A phenylalanine sits on one of the strands of LptC, a periplasmic lipopolysaccharide export protein, here from unclassified Betaproteobacteria. A 69-residue minibinder lies against this site. All structures and binding effects below are computed, and however believable, none has been measured.

Target sequence: MLLLGGLTLWLRQAIEPPQPPGSSVASHEPVAVVERFTMTQLDAQGLPEYRLSAEKMLHFADERLTELIQPRLVRTQADSTLTVLADRGRVEHGYREAHFYDNVRLVRAQKRKPSELQVQTDYLHVIPDRDLARTDRRVTITQGSSKLSGVGMEYDRSSGQLRLLSAVKGTFDAKKK

Starting binder: DPPTYSFDLDSADGPDLEVVVDIDDLDTGELTVYNKDNDASFKLDVADAPEDDDGDVNFPADGLEDADQ

The predicted pose of the binder on its target:
């Protein structure tokens, strides 16, 4: 297979010349477009951990940038499903981090609960390897008639703790204890 | 229509407060409140707190500085 080295040089030569720094705006054309994109990330045992999908995926090689249109991130467990939805997304660092923008919803559905937990915000940063989802934006969290809001949020999936960083308000029904 | 309990921890001149809730316990109204300046903490059960005349939950701000230290 002595042609493998020549093939890579030939492919590089067939691609447009390298773009100069600071001109990526003028060359906003992706090198790959995938419609109805789907990817499954596996854990260390080779079992499905997360599924990421989108209506479109745009890959920009010179920036190592992948943009997503209508992204959807799903983690399914035995008794629950965690879903993140947004209008736009961005994947960085070899697909190990995801950023969700505009009309972001994090939805947790448990089979034994009648109401889904929903988090709404303008931005969410998800780092699956660290079991972390976070934002510095305003968030609204609802489940049934319970409501909690604040500015800034960190969700740690490993502990199950959801942390609101400031300006916290809440409303809950009066229920028998 | 059952009554609701509400609280507001947004204080311009008070301690810098953070709230932690177990995601499975959101609908119970049990919260942990942390003072970020000294790591003191206080548990708040919104459904157990006494209401004021307007139905608002009164939050005892003085207790946060002495809790959990």
């Amino acid at each position: 297979m002595l042609l493998l080295g020549g093939l890579t040089l030939w492919l590089r030569q067939a691609i447009e010349p390298p773009q100069p720094p600071g001109s990526s705006v003028a060359s906003h054309e992706p090198v790959a477009v995938v419609e109805r994109f789907t990817m499954t990330q596996l854990d260390a045992q080779g079992l499905p951990e997360y599924r990421l999908s989108a209506e479109k995926m745009l890959h920009f090689a010179d920036e190592r940038l992948t943009e997503l249109i209508q992204p959807r991130l799903v983690r399914t467990q035995a008794d629950s499903t965690l879903t993140v939805l947004a209008d736009r997304g961005r994947v960085e660092h070899g697909y190990r981090e995801a950023h969700f923008y505009d009309n972001v919803r994090l939805v947790r559905a448990q089979k034994r609960k009648p109401s889904e937990l929903q988090v709404q915000t303008d931005y969410l940063h998800v780092i699956p390897d660290r079991d972390l989802a976070r934002t510095d934006r305003r968030v609204t969290i609802t489940q049934g008639s319970s409501k909690l809001s604040g500015v800034g949020m960190e969700y740690d999936r490993s502990s199950g703790q959801l942390r609101l960083l400031s300006a916290v308000k809440g409303t809950f029904d009066a229920k028998k204890k | 229509d059952p009554p609701t309990y509400s609280f507001d921890l947004d204080s311009a001149d008070g301690p810098d407060l953070e709230v932690v809730v177990d995601i499975d316990d959101l609908d119970t109204g049990e919260l942990t409140v942390y003072n970020k300046d000294n790591d003191a903490s206080f548990k708040l059960d919104v459904a157990d707190a006494p209401e004021d005349d307007d139905g608002d939950v009164n939050f005892p701000a003085d207790g946060l500085e002495d809790a959990d230290q």

The binder's first strand pairs with the target strand bearing that phenylalanine, F172, and its second with target L162 and L164. Each trial makes swaps in the parent sequence, the best binder so far, and is compared with it.

## Trial 1

Q: What do Y5L, D10N and V21A do? The old side chains touch target A174, A167 and L162, respectively.

A: Predicted binding is unchanged, so the parent sequence stays. L5 and N10 keep the old contacts. A21 loses its packing but retains its backbone hydrogen bond to target L162, which may be enough.

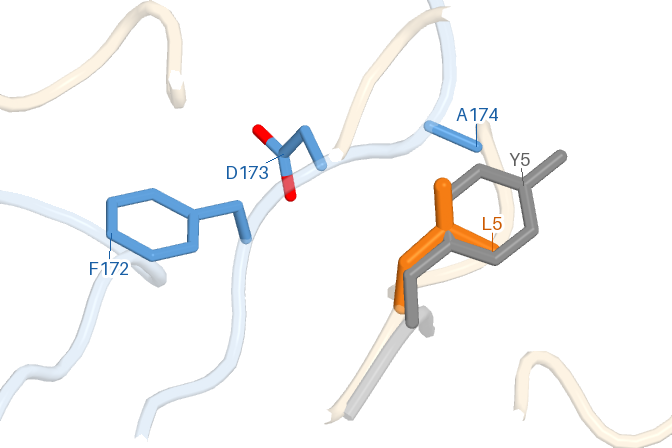
Y5L beside target F172, D173 and A174, with the old side chain gray, the new one orange and the target blue. Here and below, any dashes link polar atoms that lie close in one sampled model; a bond that most other predictions lack is treated as absent in the text.

## Trial 2

Q: What about Y5L with L9F and V19S? Their backbones pair with target F172, V168 and L164, and V19 also rests against target V168.

A: The variant ranks lower, with no reliable pose. Since Y5L was tolerated before, suspicion falls on the bulkier F9 or the polar S19.

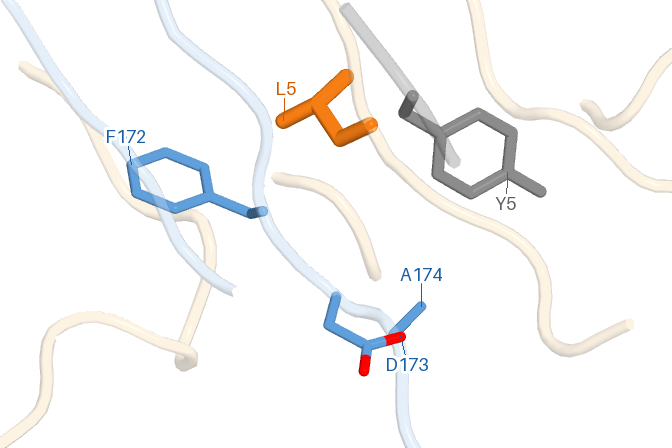
Y5L near target F172, D173 and A174.

## Trial 3

Q: How do S6V, D22L and L26N fare? S6 hydrogen-bonds to target T171, D22 grazes target G160, and L26 contacts target L117 and L148.

A: They come out behind in the prediction. Valine cannot make serine's side-chain hydrogen bond, but without a dependable model of the complex the cause stays open.

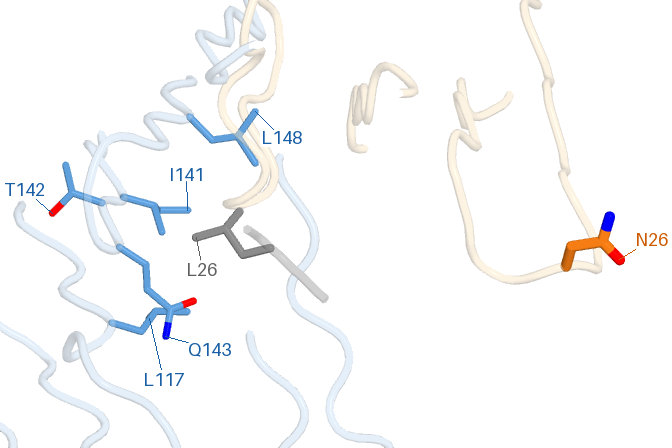
L26N, laid onto the earlier design's pose, near target L117, Q143 and L148.

## Trial 4

Q: What follows from L9E and E18M? L9 pairs with target V168, while E18 lies against target L165 and forms a salt bridge with target R163.

A: The pair is predicted to be deleterious, and its placement is uncertain. Losing the salt bridge, or putting a charge near a hydrophobic valine, could be responsible.

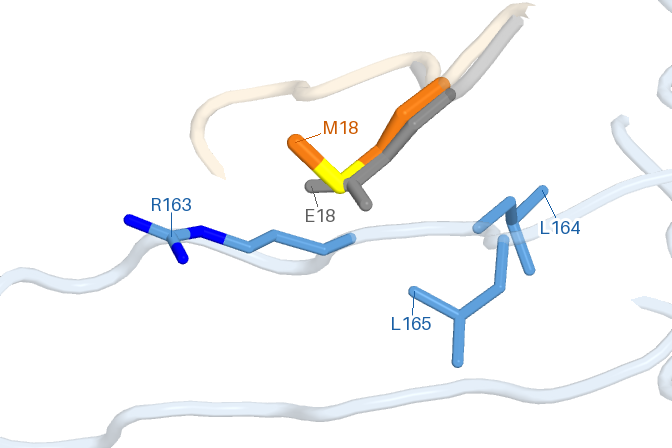
E18M beside target R163, L164 and L165.

## Trial 5

Q: Do V20I, L26Y and K36R matter? V20 touches target Q161 and R163, L26 touches target L117 and L148, and K36 bonds to the backbone of target L165.

A: The set is predicted to be neutral and is not kept. I20 and R36 preserve their contacts. Y26 reaches further, hydrogen-bonding to the backbones of target I141 and L148, but binder V46 leaves target F172. Extra contacts need not raise the ranking.

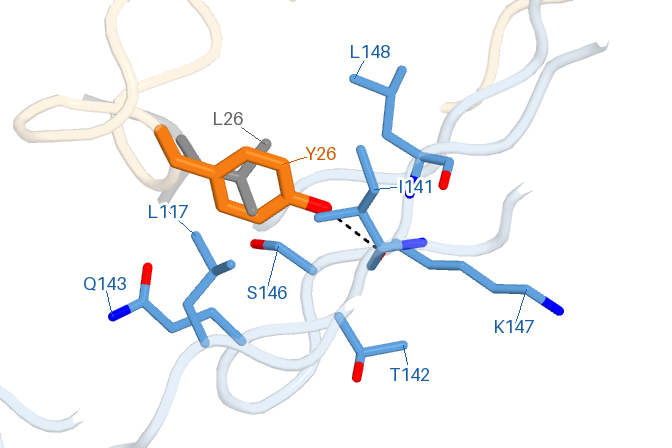
L26Y among target L117, I141, Q143 and L148.

## Trial 6

Q: What happens with P3Y, V21M and I23Y? P3 meets target A174, V21 meets target L162, and I23 nestles among target R108, L117, Y155 and G160.

A: This binder is predicted to bind worse and has no trustworthy pose. Every swap adds bulk, which may crowd the paired strands.

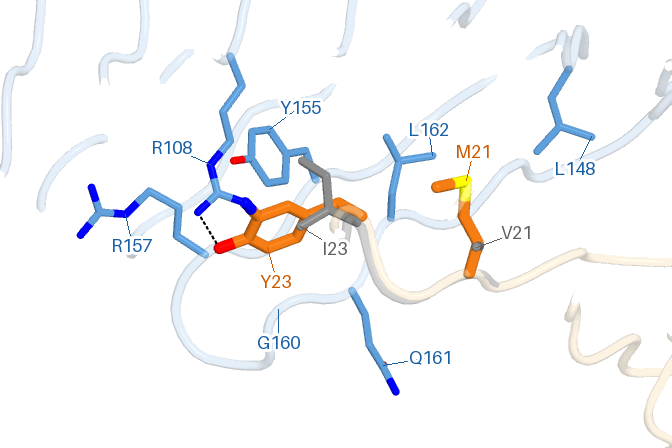
I23Y and V21M near target L148, Y155 and L162.

## Trial 7

Q: And F7H, D27S and V46I? F7 covers target L148, V168 to G170, and F172. D27 forms a salt bridge with target K113, and V46 touches target F172.

A: Predicted binding is reduced, and no convincing pose emerges. Polar histidine may suit this largely hydrophobic patch poorly, though the other swaps could contribute.

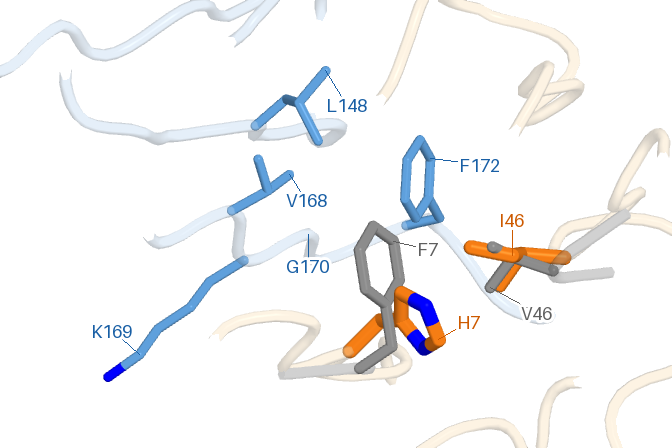
F7H and V46I around target L148, V168 and F172.

## Trial 8

Q: What do P2Y and L26F bring? P2 only brushes target A174, and L26 rests on target L117 and L148.

A: They come out ahead in the prediction, and both enter the parent sequence. F26 adds contacts with target I141 to Q143, S146, K147 and F172, while Y2 finds no lasting partner. The ring probably fills this pocket better, although it is not tested alone.

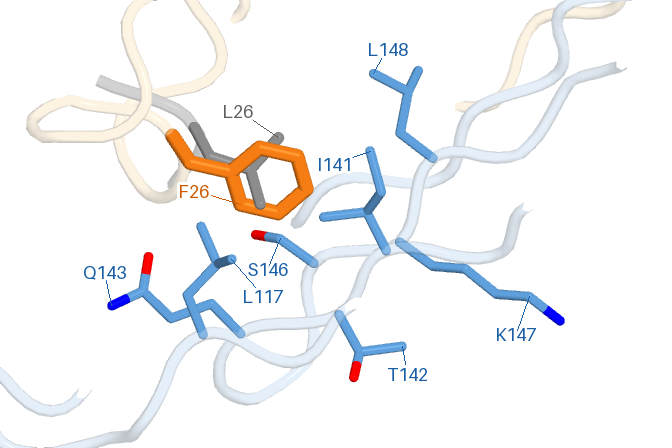
L26F among target L117, I141, Q143 and L148.

## Trial 9

Q: How do F7L and D24N compare? F7 spans target L148, K169, G170 and F172. D24 forms a salt bridge with target R108 and hydrogen bonds with target Q110 and K113.

A: The ranking is about the same, and the parent sequence stands. L7 retains only target G170, and N24 hydrogen-bonds to target R108 and Q110. Neither the ring nor the charge seems essential here.

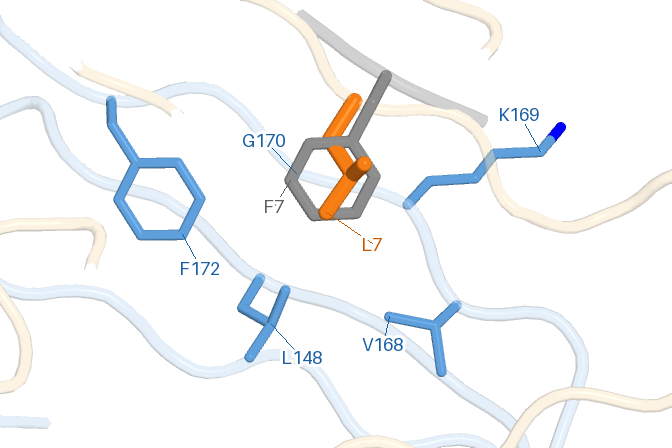
F7L near target L148, G170 and F172.

## Trial 10

Q: What comes of F26A and D27E? F26 fills the pocket around target L117 and L148, while D27 touches target Q143 and pairs its charge with target K113.

A: Predicted binding is greatly reduced, leaving no credible pose. Alanine would vacate the pocket and glutamate lengthens the acid's reach, but their effects cannot be separated.

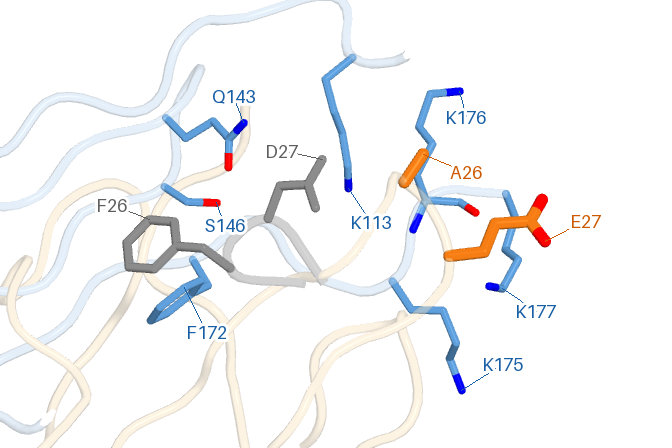
F26A and D27E, laid onto the earlier design's pose, near target K113, Q143 and F172.

## Trial 11

Q: Where do I23L, D24S and K36H lead? I23 sits by target L117 and Y155, D24 engages target R108, Q110 and K113, and K36 bonds to target L165.

A: Predicted binding holds level, so none is adopted. L23 remains against target L117 and Y155, S24 bonds only to target R108, and H36 loses steady contact. The lost polar links appear dispensable.

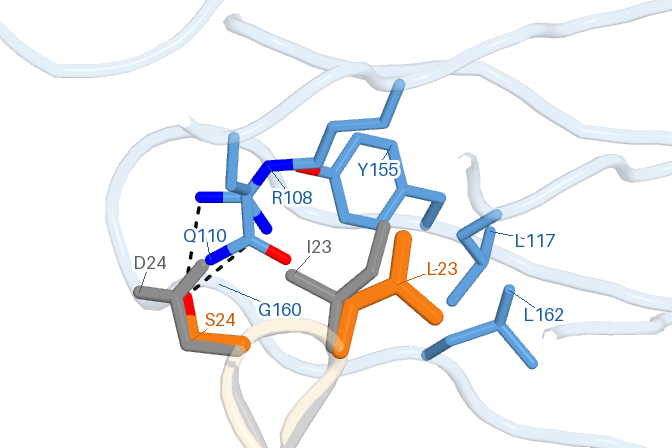
I23L and D24S near target R108, L117 and Y155.

## Trial 12

Q: What is the effect of P3V, Y5R and I23V? P3 and Y5 pair with target A174 and F172, and I23 contacts target R108, L117, Y155 and G160.

A: Together they are predicted to be beneficial and are carried forward. V23 adds target L162, V3 touches target K176, and R5 keeps its backbone bond. Binder D1 now pairs with target K176, so replacing proline may help extend the strand, though no swap is isolated.

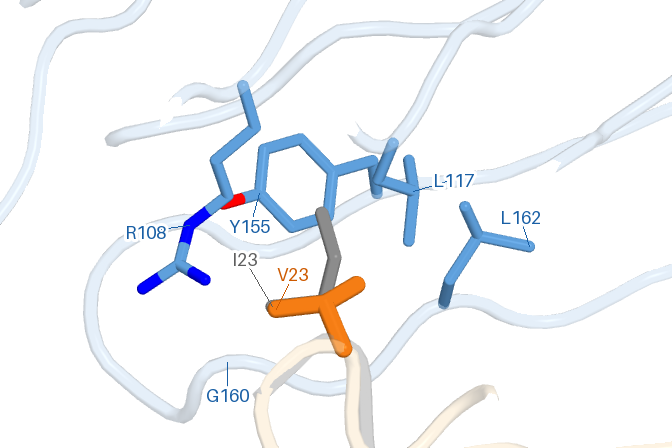
I23V among target R108, L117, Y155 and L162.

## Trial 13

Q: How does F7L do alongside D8E and L31A? F7 pairs with target G170, D8 forms a salt bridge with target K169, and L31 touches target F172.

A: The design ranks lower. A31 keeps its contact, but the first strand slips by two residues: L7 pairs with target F172, and E8 leaves target K169. F7L was tolerated earlier, so the companion swaps or the changed parent sequence may explain the slip.

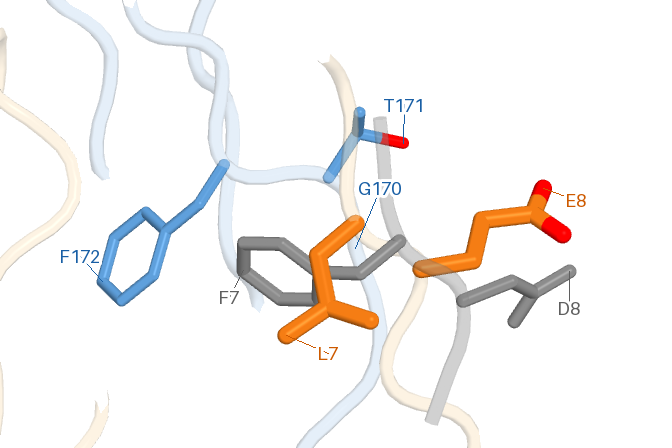
F7L and D8E by target G170, T171 and F172, with the old binder laid onto the new pose.

## Trial 14

Q: What about L17A and F26N? L17 skims target L165, S166 and V168, and F26 occupies the pocket between target L117 and F172.

A: The pair is predicted to be neutral and is set aside. A17 stays peripheral, N26 makes no stable contact, and binder D27 loses its salt bridge. New contacts, including binder F7 with target V168 and binder V21 with target L148, may compensate. This parent sequence can apparently spare the ring.

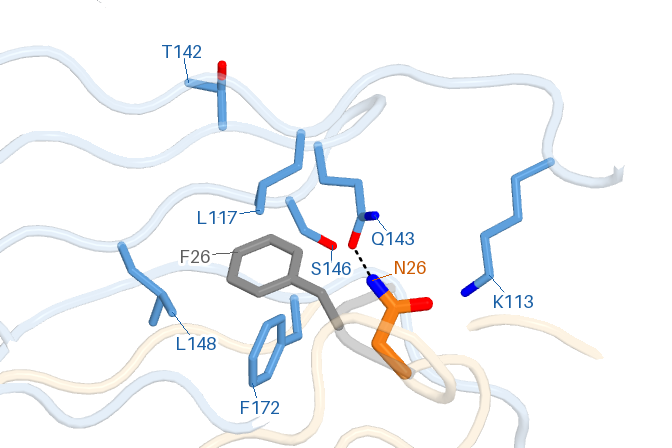
F26N near target L117, Q143, L148 and F172.

## Trial 15

Q: What do L17M, V20T and N38T change? L17 lightly touches target L165, S166 and V168, V20 lies against target Q161 and R163, and N38 has no regular partner.

A: Predicted binding is improved, and all three join the parent sequence. Their own contacts are unchanged and do not explain the gain. Threonine may suit its polar neighbours, and elsewhere binder F7, D10 and V21 pick up target V168, K169 and L148, respectively.

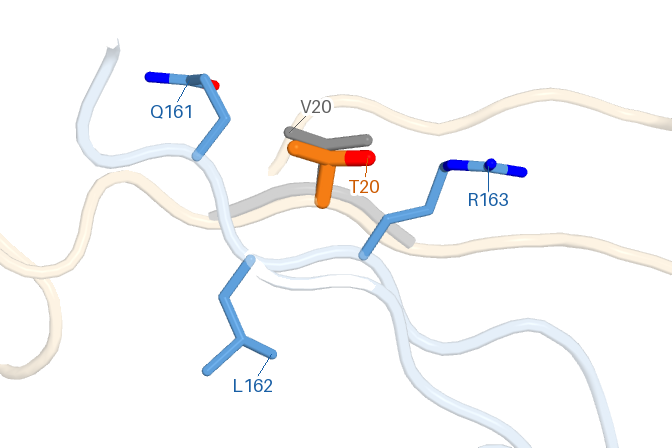
V20T beside target Q161, L162 and R163.

## Trial 16

Q: How do D8E and V21I fare? D8 touches target K169, and V21 contacts target L148 and L162.

A: They come out far behind in the prediction. E8 still meets target K169, but binder D10 no longer does, and I21 loses target L148. Tight space at 21 would fit the alanine and methionine results, yet D8E also appeared in an earlier setback.

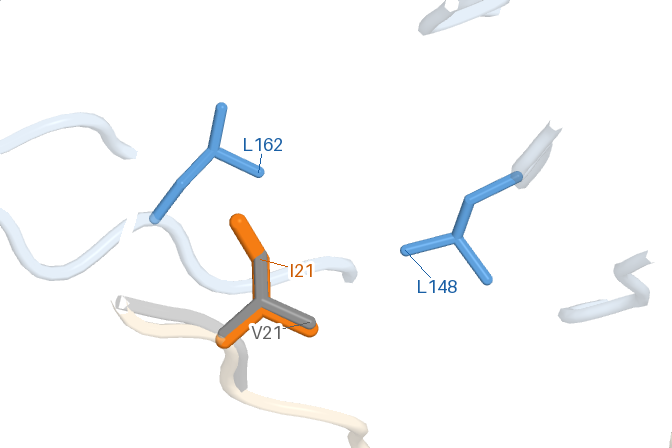
V21I by target L148 and L162.

## Trial 17

Q: What results from D27Q, G29L and V46I? D27 has a salt bridge to target K113, G29 grazes target F172, and V46 rests on it.

A: The variant is predicted to bind worse. Q27 turns to target Q143, and L29 contacts target F172 and A174. Binder I46 and L31 both lose target F172, suggesting that the new leucine displaces them.

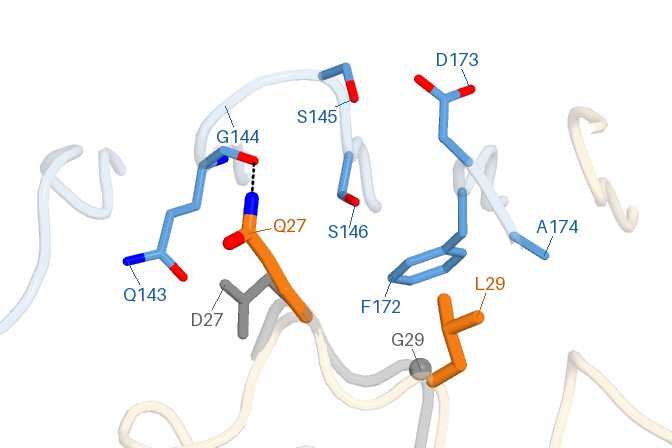
D27Q and G29L near target Q143, F172 and A174.

## What the target wants

The best design comes from trial 15. It carries P2Y, P3V, Y5R, L17M, V20T, I23V, L26F and N38T, and is predicted to bind far better than the start.

Final binder: DYVTRSFDLDSADGPDMEVTVDVDDFDTGELTVYNKDTDASFKLDVADAPEDDDGDVNFPADGLEDADQ

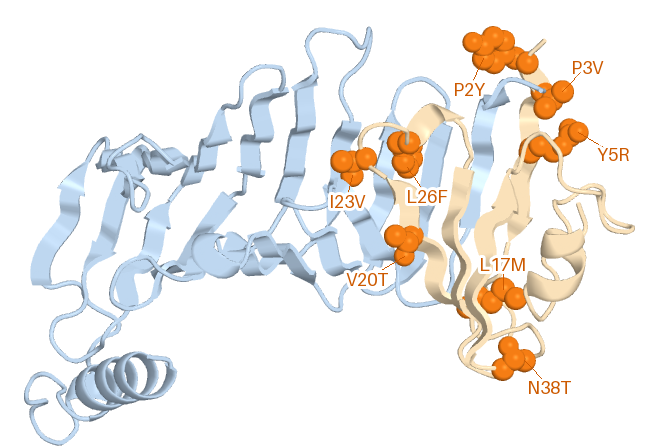
The final complex, with the target pale blue, the binder pale orange and side chains that differ from the start as orange spheres.

The predictions favor backbone pairing along both binder strands, through positions 1, 3, 5, 7 and 9, and through 19, 21 and 23. They favor hydrophobic side chains at binder 7, 9 and 19, compact valines at 21 and 23, and threonine at 20. Phenylalanine at 26 fits the pocket by target L117 and L148 without being indispensable, while binder L31 and V46 cover target F172.

Binder acids at 8, 18, 24 and 27 face target K169, R163, R108 and K113, although 24 tolerates neutral polar residues. The predictions discourage extra bulk at 21, tyrosine at 23, histidine at 7, D8E, V46I and replacing L9, E18 or D27. Each warning comes from combined swaps, so none is established alone.